# Fitting a minibinder to a CHC2 zinc finger protein

How can a small protein cover exposed hydrophobic side chains when charged and polar groups lie right beside them? Burying nonpolar surface is generally favorable, but taking water away from a charge is costly unless a partner replaces it. The target here, a CHC2-type zinc finger domain-containing protein from Burkholderiales, posed this problem across its strands and their adjoining loops.

Target sequence: MGDFIRDQLPEPLSYFESQGLKLSPRGKWRTTECKFHSGSDSMRINTTSGAWVCMSCAAKGGDVLAYHMAANCLDFISAAKDLGAWQDDGKPGKHHRPKPLPATEAIRVLAFESNLTAIAAANLAHGVVLSNKDRARLLVAAGRIQHVAEVFA

Starting minibinder, 92 residues: GDHDYALRATEIFTPAQAELAVAALKRRIREAGFAIDTMERLPDPDPERPADQGFFFTLHSVADPERRYRAFMDLDVKDGDLEASLDVIRVN

Modelled complex:
């Protein structure tokens, strides 16, 4: 188990440049290509908050974590780990073993995995090629959704 | 690729005029023949610069309601000025 530490997310400008994006030269909101639909100048990114939105395909997110999840088809914890914003406490901290899911927790799992799946589908619809890692993550998402469905059936 | 903008505007305000700038650019949208369907303030967690804001809009043409548009409004504080810009594109 562990905790998400927002303050450990990379600085947005550095992060987006590390993703190979060429940003317009000035301002808090920069223009760049959209890798979700291959647009050359439709993505707007905030170099302070990390928020992003494509004017053409409407792909969007509120921070660099959301971008990293969408661009790499990662779940929240995996993306947070990739970005160095996940602090593992080194202990099995909240009985990581399966328990009967309360409905509110099940809804949170469904919302998270469904959103990741929708982002990946939007990426495919816009010509983004999914890596083997992205495809494997989608299979995990489908399995988690199916598990919730089985629990409440 | 590149796209033709249905509307582009830039206006200069002071940082204290952020609400006025938003109202002025929304008026430009309506005067250009668009109706605002949704307006979303994008996350900007810097309380030290509250005038720096971004907004994402969905619009439709008043004359042809099935014709859809999106807009991005950028309020950017630089050198004591608030530069307010608006980009509108057609999406169908």
């Amino acid at each position: 188990m562990g905790d998400f530490i927002r303050d450990q997310l990379p600085e947005p400008l550095s992060y987006f440049e590390s993703q190979g994006l060429k940003l317009s030269p000035r301002g808090k909101w920069r223009t760049t290509e959209c890798k979700f639909h291959s647009g050359s100048d439709s993505m707007r990114i905030n170099t302070t908050s990390g928020a992003w939105v494509c004017m053409s395909c409407a792909a969007k997110g509120g921070d660099v974590l959301a971008y990293h999840m969408a661009a790499n088809c990662l779940d929240f914890i995996s993306a947070a780990k990739d970005l160095g914003a996940w602090q593992d406490d080194g202990k099995p901290g909240k009985h990581h073993r399966p328990k009967p899911l309360p409905a509110t927790e099940a809804i949170r799992v469904l919302a998270f995995e469904s959103n990741l799946t929708a982002i990946a589908a939007a990426n495919l619809a816009h010509g983004v090629v999914l890596s083997n890692k992205d495809r494997a993550r989608l299979l995990v998402a489908a399995g988690r959704i199916q598990h919730v469905a089985e629990v409440f059936a | 690729g590149d796209h033709d903008y249905a509307l582009r505007a830039t206006e200069i305000f002071t940082p204290a005029q952020a609400e006025l700038a938003v109202a002025a650019l929304k008026r430009r949208i309506r005067e250009a023949g668009f109706a605002i369907d949704t307006m979303e303030r994008l996350p900007d967690p810097d309380p030290e610069r509250p005038a720096d804001q971004g907004f994402f809009f969905t619009l439709h043409s008043v004359a042809d309601p099935e014709r859809r548009y999106r807009a991005f409004m950028d309020l950017d504080v630089k050198d004591g000025d608030l530069e307010a810009s608006l980009d509108v594109i057609r999406v169908n």

The target's site placed Trp29, Val53 and Met55 among the basic residues Arg26, Lys28, Arg44 and Lys60. All structures and binding effects described here were computed, and none was measured. Each candidate was made from, and compared with, the best design so far, called the incumbent.

## 1. G1Q

Candidate G1Q was predicted to bind about as tightly as the incumbent, which stayed. Binder Gln1 kept glycine's backbone hydrogen bond to target Ser40, an interaction that needs no particular side chain. Neighboring binder Asp2 lost a hydrogen bond to the same serine at no evident cost.

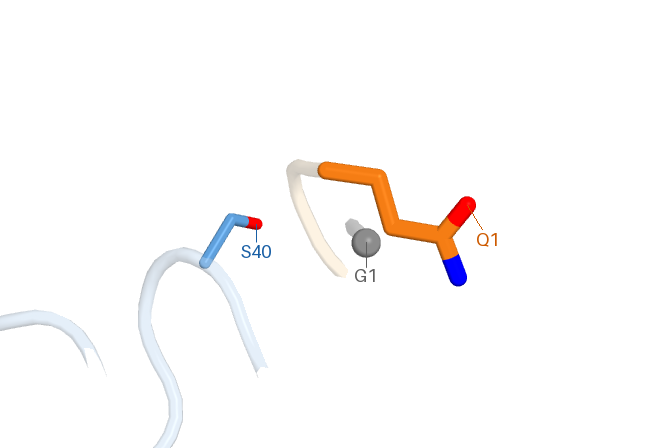
G1Q beside target Ser40, with the old side chain in gray, the new one in orange and target residues in blue. Each close-up shows one of several predicted models, with close polar atoms joined by dashes; a bond that most other predictions lack is treated as absent in the text.

## 2. R70H

All told, the R70H variant bound more strongly in the prediction and became the incumbent. On binder strand 4, histidine preserved arginine's packing against target Met55 and its hydrogen bonds to the backbone of Met55 and Ser56. Binder Glu40, Leu42 and Phe56 gained packing against target Lys60, Val53 and Met55, respectively, so the shorter side chain may have let the surfaces settle together.

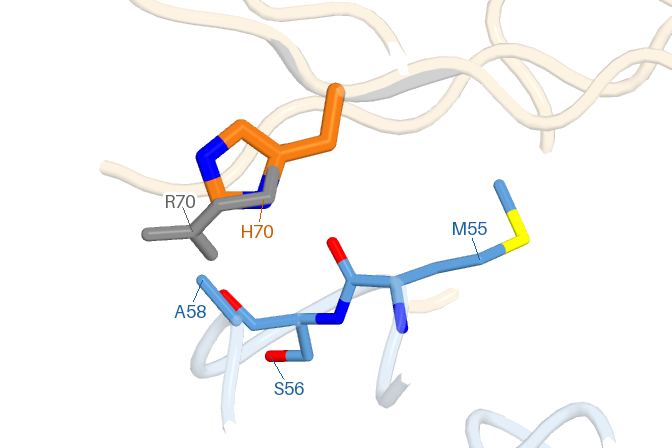
R70H with target Met55, Ser56 and Ala58, the old binder superimposed on the new pose.

## 3. H70E/F72Q

H70E/F72Q was likely a large setback for predicted binding and was dropped. In the incumbent, binder His70 met target Met55 and Ser56, while Phe72, also on strand 4, touched target Trp29, Arg44, Val53 and Met55. The candidate could not be placed reliably. Flexible polar side chains probably covered this largely nonpolar patch poorly, though neither change was isolated.

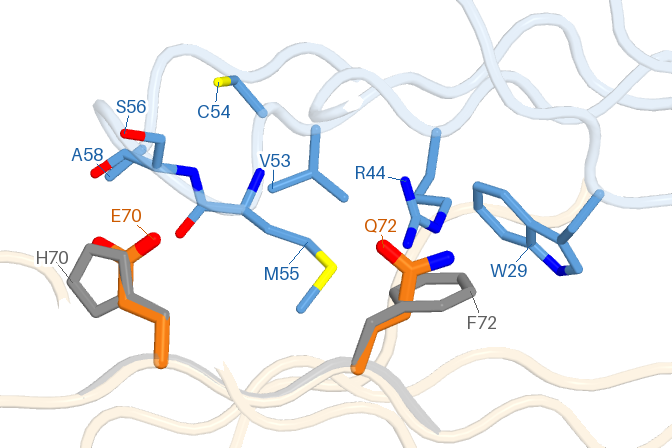
H70E/F72Q overlaid on the earlier pose, with target Trp29, Arg44, Val53, Met55 and Ser56.

## 4. D74P/V91E

Candidate D74P/V91E was predicted to bind far more loosely than the incumbent. Binder Asp74 had rested on target Trp29, and binder Val91, in a loop, on target Ser56. No dependable arrangement emerged afterward. Proline, which lacks a backbone amide hydrogen, may have disturbed strand 4, or glutamate may have been a poor substitute for valine's nonpolar surface.

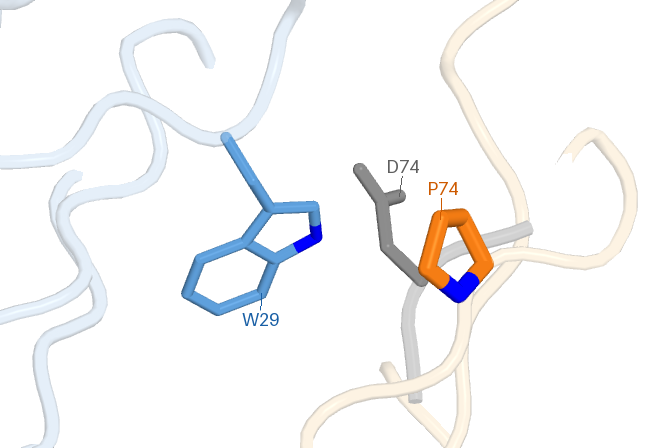
D74P overlaid on the earlier pose, beside target Trp29.

## 5. R49D

Overall, the R49D variant was modelled to bind about the same and was not kept. Binder Arg49 had held a positive charge in a loop near target Lys28. Aspartate removed that repulsion but found no lasting partner, and binder Asp46 lost its salt bridge to the lysine. These effects may have cancelled.

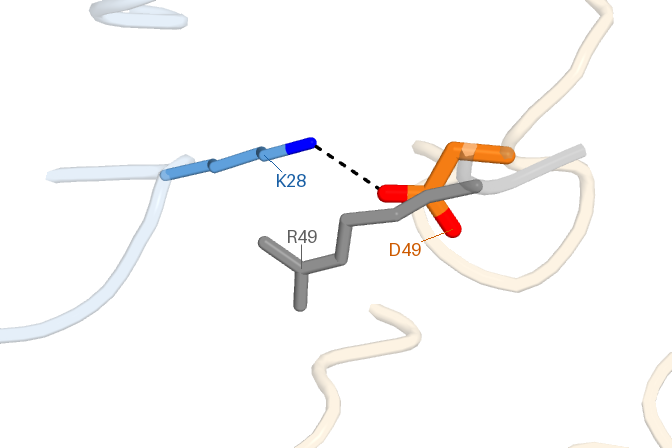
R49D near target Lys28.

## 6. F56N

F56N was a large predicted setback. Binder Phe56, on strand 3, had lain against target Val53, Met55 and Ala58, and with asparagine the binding geometry became uncertain. Because this change came alone, it implicated position 56 directly: a small amide apparently could not replace a broad hydrophobic ring.

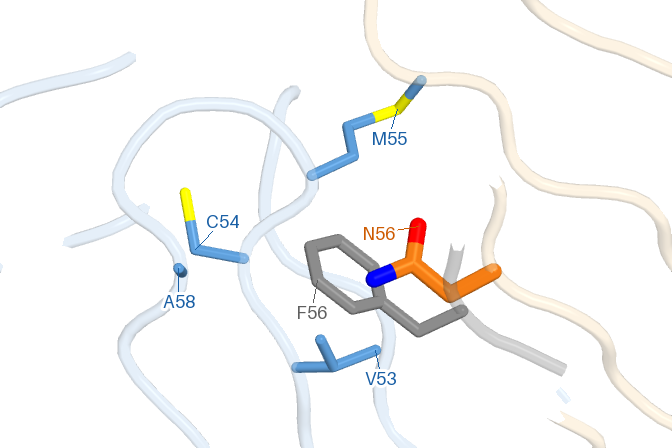
F56N with target Val53, Cys54, Met55 and Ala58.

## 7. E40W

With E40W, computed binding was looser than the incumbent's. Glu40, on binder strand 2, had both packed against target Lys60 and formed a salt bridge with it. Tryptophan made no persistent contact, suggesting that bulk was no substitute for a complementary charge.

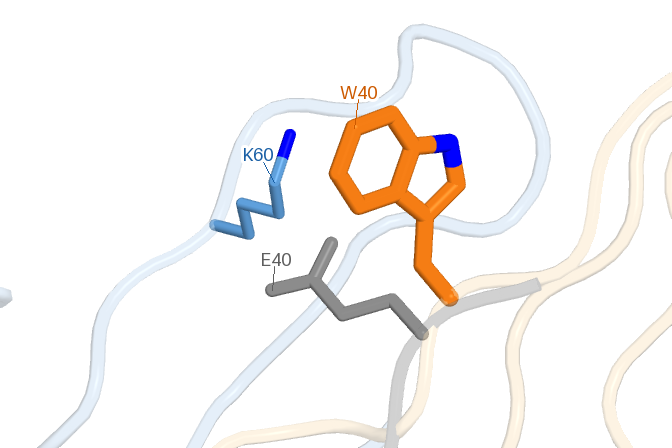
E40W beside target Lys60.

## 8. D74N/D76E

All told, the D74N/D76E variant was predicted to bind far more strongly, and both strand 4 changes were carried forward. Binder Asn74 stayed against target Trp29 and added a hydrogen bond to it. Binder Asp76 had only grazed target Gly27 and Lys28, whereas Glu76 lay against Lys28 and hydrogen-bonded to its backbone. Glutamate's extra methylene plausibly supplied the reach, but the credit belonged to the pair.

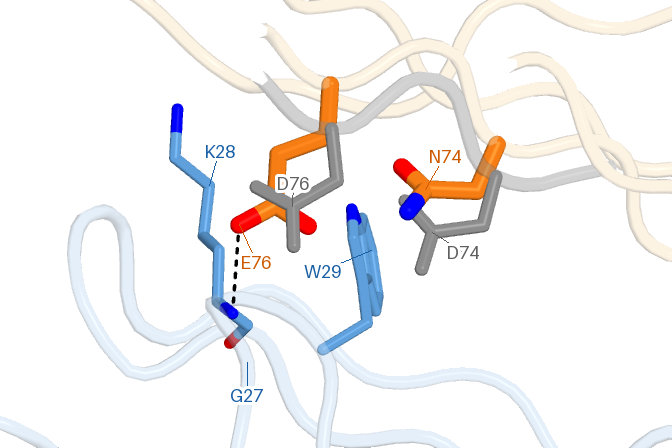
D74N/D76E with target Gly27, Lys28 and Trp29.

## 9. D44T

D44T was likely a setback for modelled affinity. The binder's loop residue Asp44 had formed a salt bridge with target Lys28 and a hydrogen bond with target Asn46. Threonine exchanged both for packing against target Trp29. This seemed a poor trade, even though binder Asp46 picked up a salt bridge to the lysine.

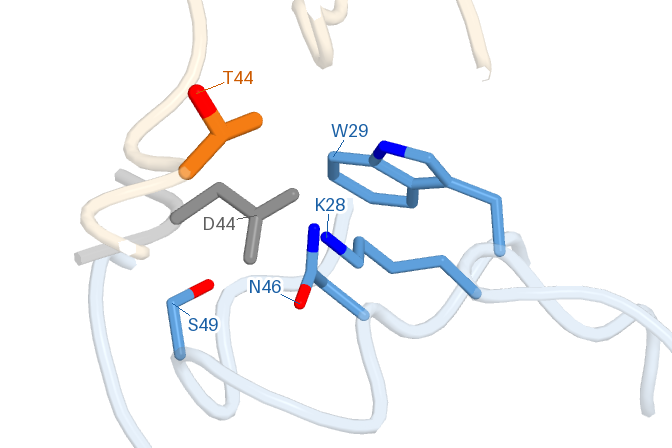
D44T among target Lys28, Trp29, Asn46 and Ser49.

## 10. K78M

Candidate K78M was predicted to bind more tightly than the incumbent and replaced it. Lys78, on binder strand 4, had lacked a stable partner. Methionine lay against target Arg26, which also gained a salt bridge from binder Glu83. A neutral side chain probably accommodated the arginine better than another cation did. The gain came despite some losses, including binder Asn74's hydrogen bond to target Trp29.

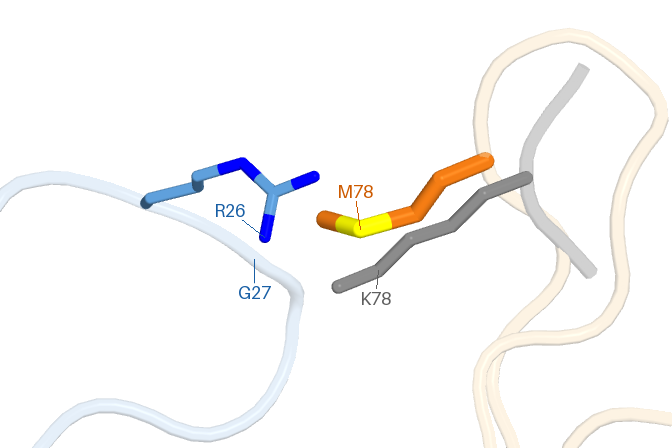
K78M with target Arg26 and Gly27.

## 11. L20A/R49N/G54A

Taken as a whole, the L20A/R49N/G54A variant was computed to bind more strongly and became the incumbent. On binder strand 3, Gly54 had scarcely reached target Trp29, while alanine's methyl group packed against it. Binder Asn49 removed a like charge near target Lys28, and binder Asp46 regained its salt bridge there. Position 20, in the binder's first helix, had no lasting target contact before or after. Fuller packing around the tryptophan was a plausible explanation, but no change was tested alone.

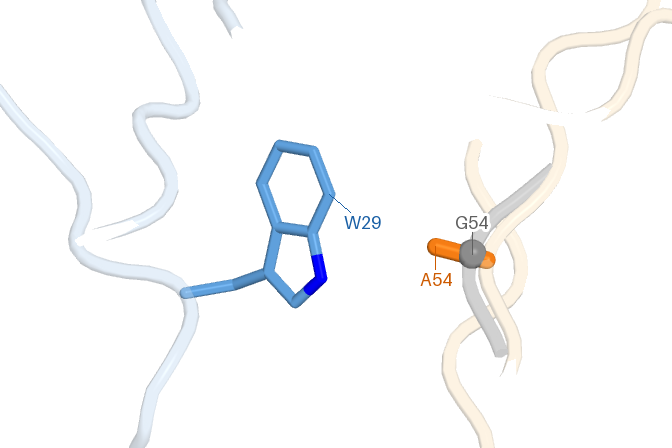
G54A beside target Trp29, the old binder superimposed on the new pose.

## 12. F56I/F72V/D87E

F56I/F72V/D87E was a severe setback in the prediction. Binder Phe56 and Phe72 had covered the target's hydrophobic patch around Val53, while Asp87, on binder strand 5, had paired with target Arg44. The candidate gave no trustworthy pose. Isoleucine and valine are hydrophobic but may have been too small, and the longer acid could also have contributed.

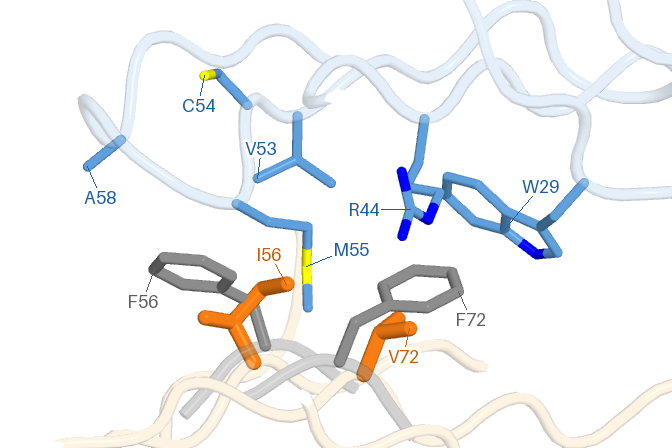
F56I/F72V with target Trp29, Arg44, Val53, Met55 and Ala58.

## 13. H3L/Y5E/N92D

Candidate H3L/Y5E/N92D was on par with the incumbent in predicted binding and was not adopted. All three changes lay in binder loops. Leu3 touched target Asp41 and Ser42 but lacked histidine's hydrogen bond to Asp41, and binder position 92 remained without a partner. Target Arg44 lost both its hydrogen bond from binder Tyr5 and its salt bridge with binder Asp87, so these links appeared dispensable in this setting.

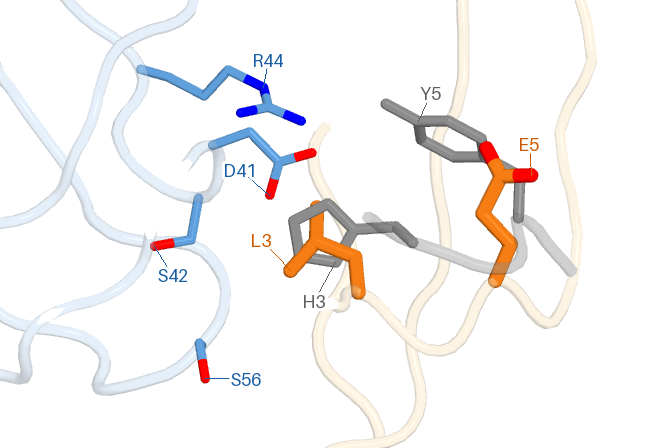
H3L/Y5E with target Asp41, Ser42, Arg44 and Ser56.

## 14. H70V/F72V/N74Y

All told, the H70V/F72V/N74Y variant was expected to bind far more weakly. Along binder strand 4, Val70 lost histidine's hydrogen bond to the backbone of target Met55, and Val72 retained only Met55 among phenylalanine's partners. Binder Tyr74 reached target Trp29 and Arg44, but a ring farther along the strand apparently did not make up for the losses.

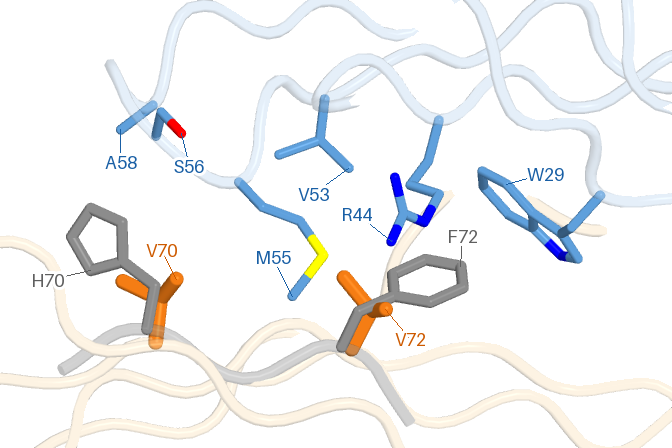
H70V/F72V with target Trp29, Arg44, Val53, Met55 and Ser56.

## 15. D52P

D52P was likely a step back for computed affinity. Asp52, in a binder loop, had formed a salt bridge with target Lys28, which proline merely brushed. Binder Asp44 also lost contact with target Trp29. The missing charge probably mattered, and proline's rigidity may have reshaped the loop.

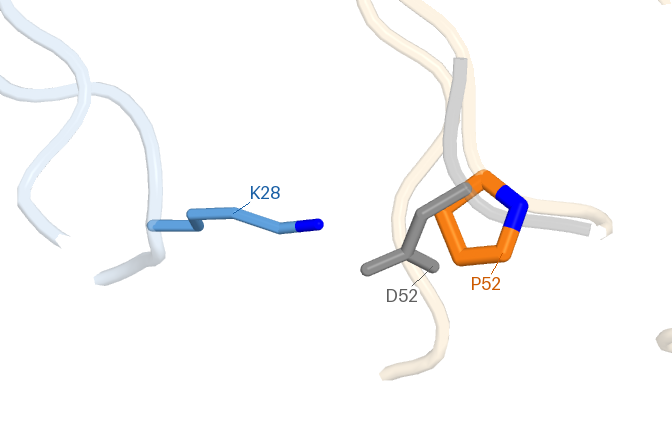
D52P beside target Lys28.

## 16. P45D/F72W/V91T

Candidate P45D/F72W/V91T was modelled to bind more loosely than the incumbent. Binder Trp72 kept all of phenylalanine's partners. In the binder's loops, however, Asp45 lost proline's packing against target Ser49, and Thr91 hardly reached target Ser56, where valine had rested. Either these losses or the larger ring could have been responsible.

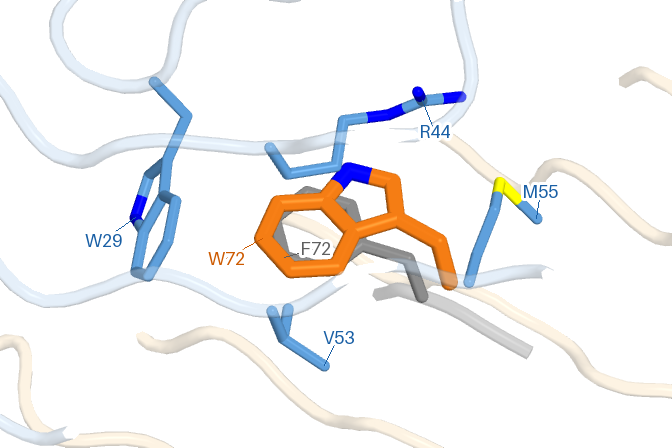
F72W with target Trp29, Arg44, Val53 and Met55.

## 17. N74M/I89Q

On balance, the N74M/I89Q variant was predicted to bind far more weakly. Binder Met74 still lay against target Trp29. On binder strand 5, Gln89 kept isoleucine's contact with target Met55 but lost Ser56. A polar amide may have suited the methionine poorly, yet the mixed gains and losses elsewhere did not explain so large a decline.

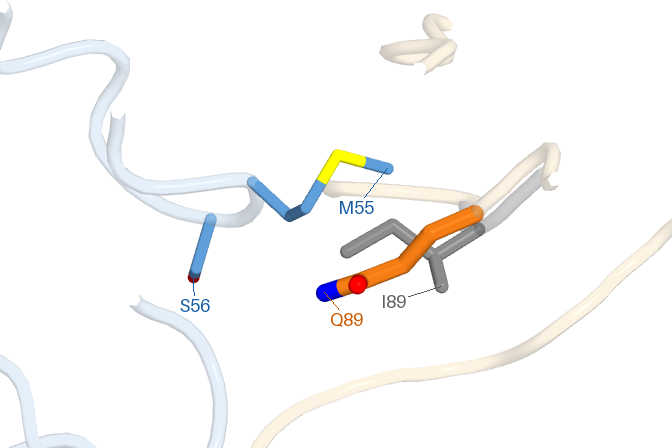
I89Q with target Met55 and Ser56.

## 18. E40S/D44M

E40S/D44M was a predicted setback. Binder Ser40 lost glutamate's hold on target Lys60. Binder Met44 stayed against target Trp29 but gave up the salt bridge to target Lys28 and the hydrogen bond to target Asn46. As with E40W and D44T, removing acids that faced lysines seemed costly.

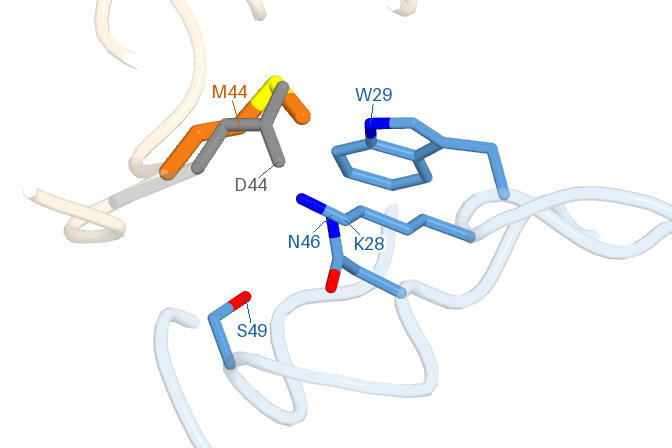
D44M among target Lys28, Trp29, Asn46 and Ser49.

## The final design and what the target wants

The best design overall was candidate 11: GDHDYALRATEIFTPAQAEAAVAALKRRIREAGFAIDTMERLPDPDPENPADQAFFFTLHSVADPERRYHAFMNLEVMDGDLEASLDVIRVN

It carried L20A/R49N/G54A/R70H/D74N/D76E/K78M. Its predicted binding was far better than that of the start, and its interface was modelled with confidence.

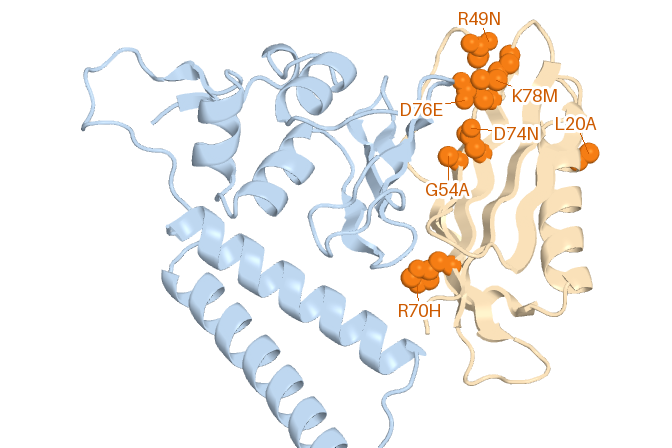
The final complex, with the target in pale blue, the binder in pale orange and side chains that differ from the start as orange spheres.

The predictions favored an aromatic center, with binder Phe56 and Phe72 together covering target Trp29, Val53, Met55 and Ala58. Beside it, they favored binder His70 and a nonpolar Ile89 at target Met55, and the small binder residues Ala54 and Asn74 at target Trp29. Of these positions, only 56 and 70 were tested singly.

Around that center, the predictions favored acids at binder positions 44 and 52 for target Lys28, and at binder position 40 for target Lys60. The preferred design also had a glutamate at 76 that reached the backbone of target Lys28, and a neutral methionine at 78 against target Arg26.

The changes to avoid were shrinking the central rings or making them polar, removing the acids paired with lysines, and placing proline at binder position 52 or, less certainly, 74. Changes near the binder's amino terminus made little predicted difference.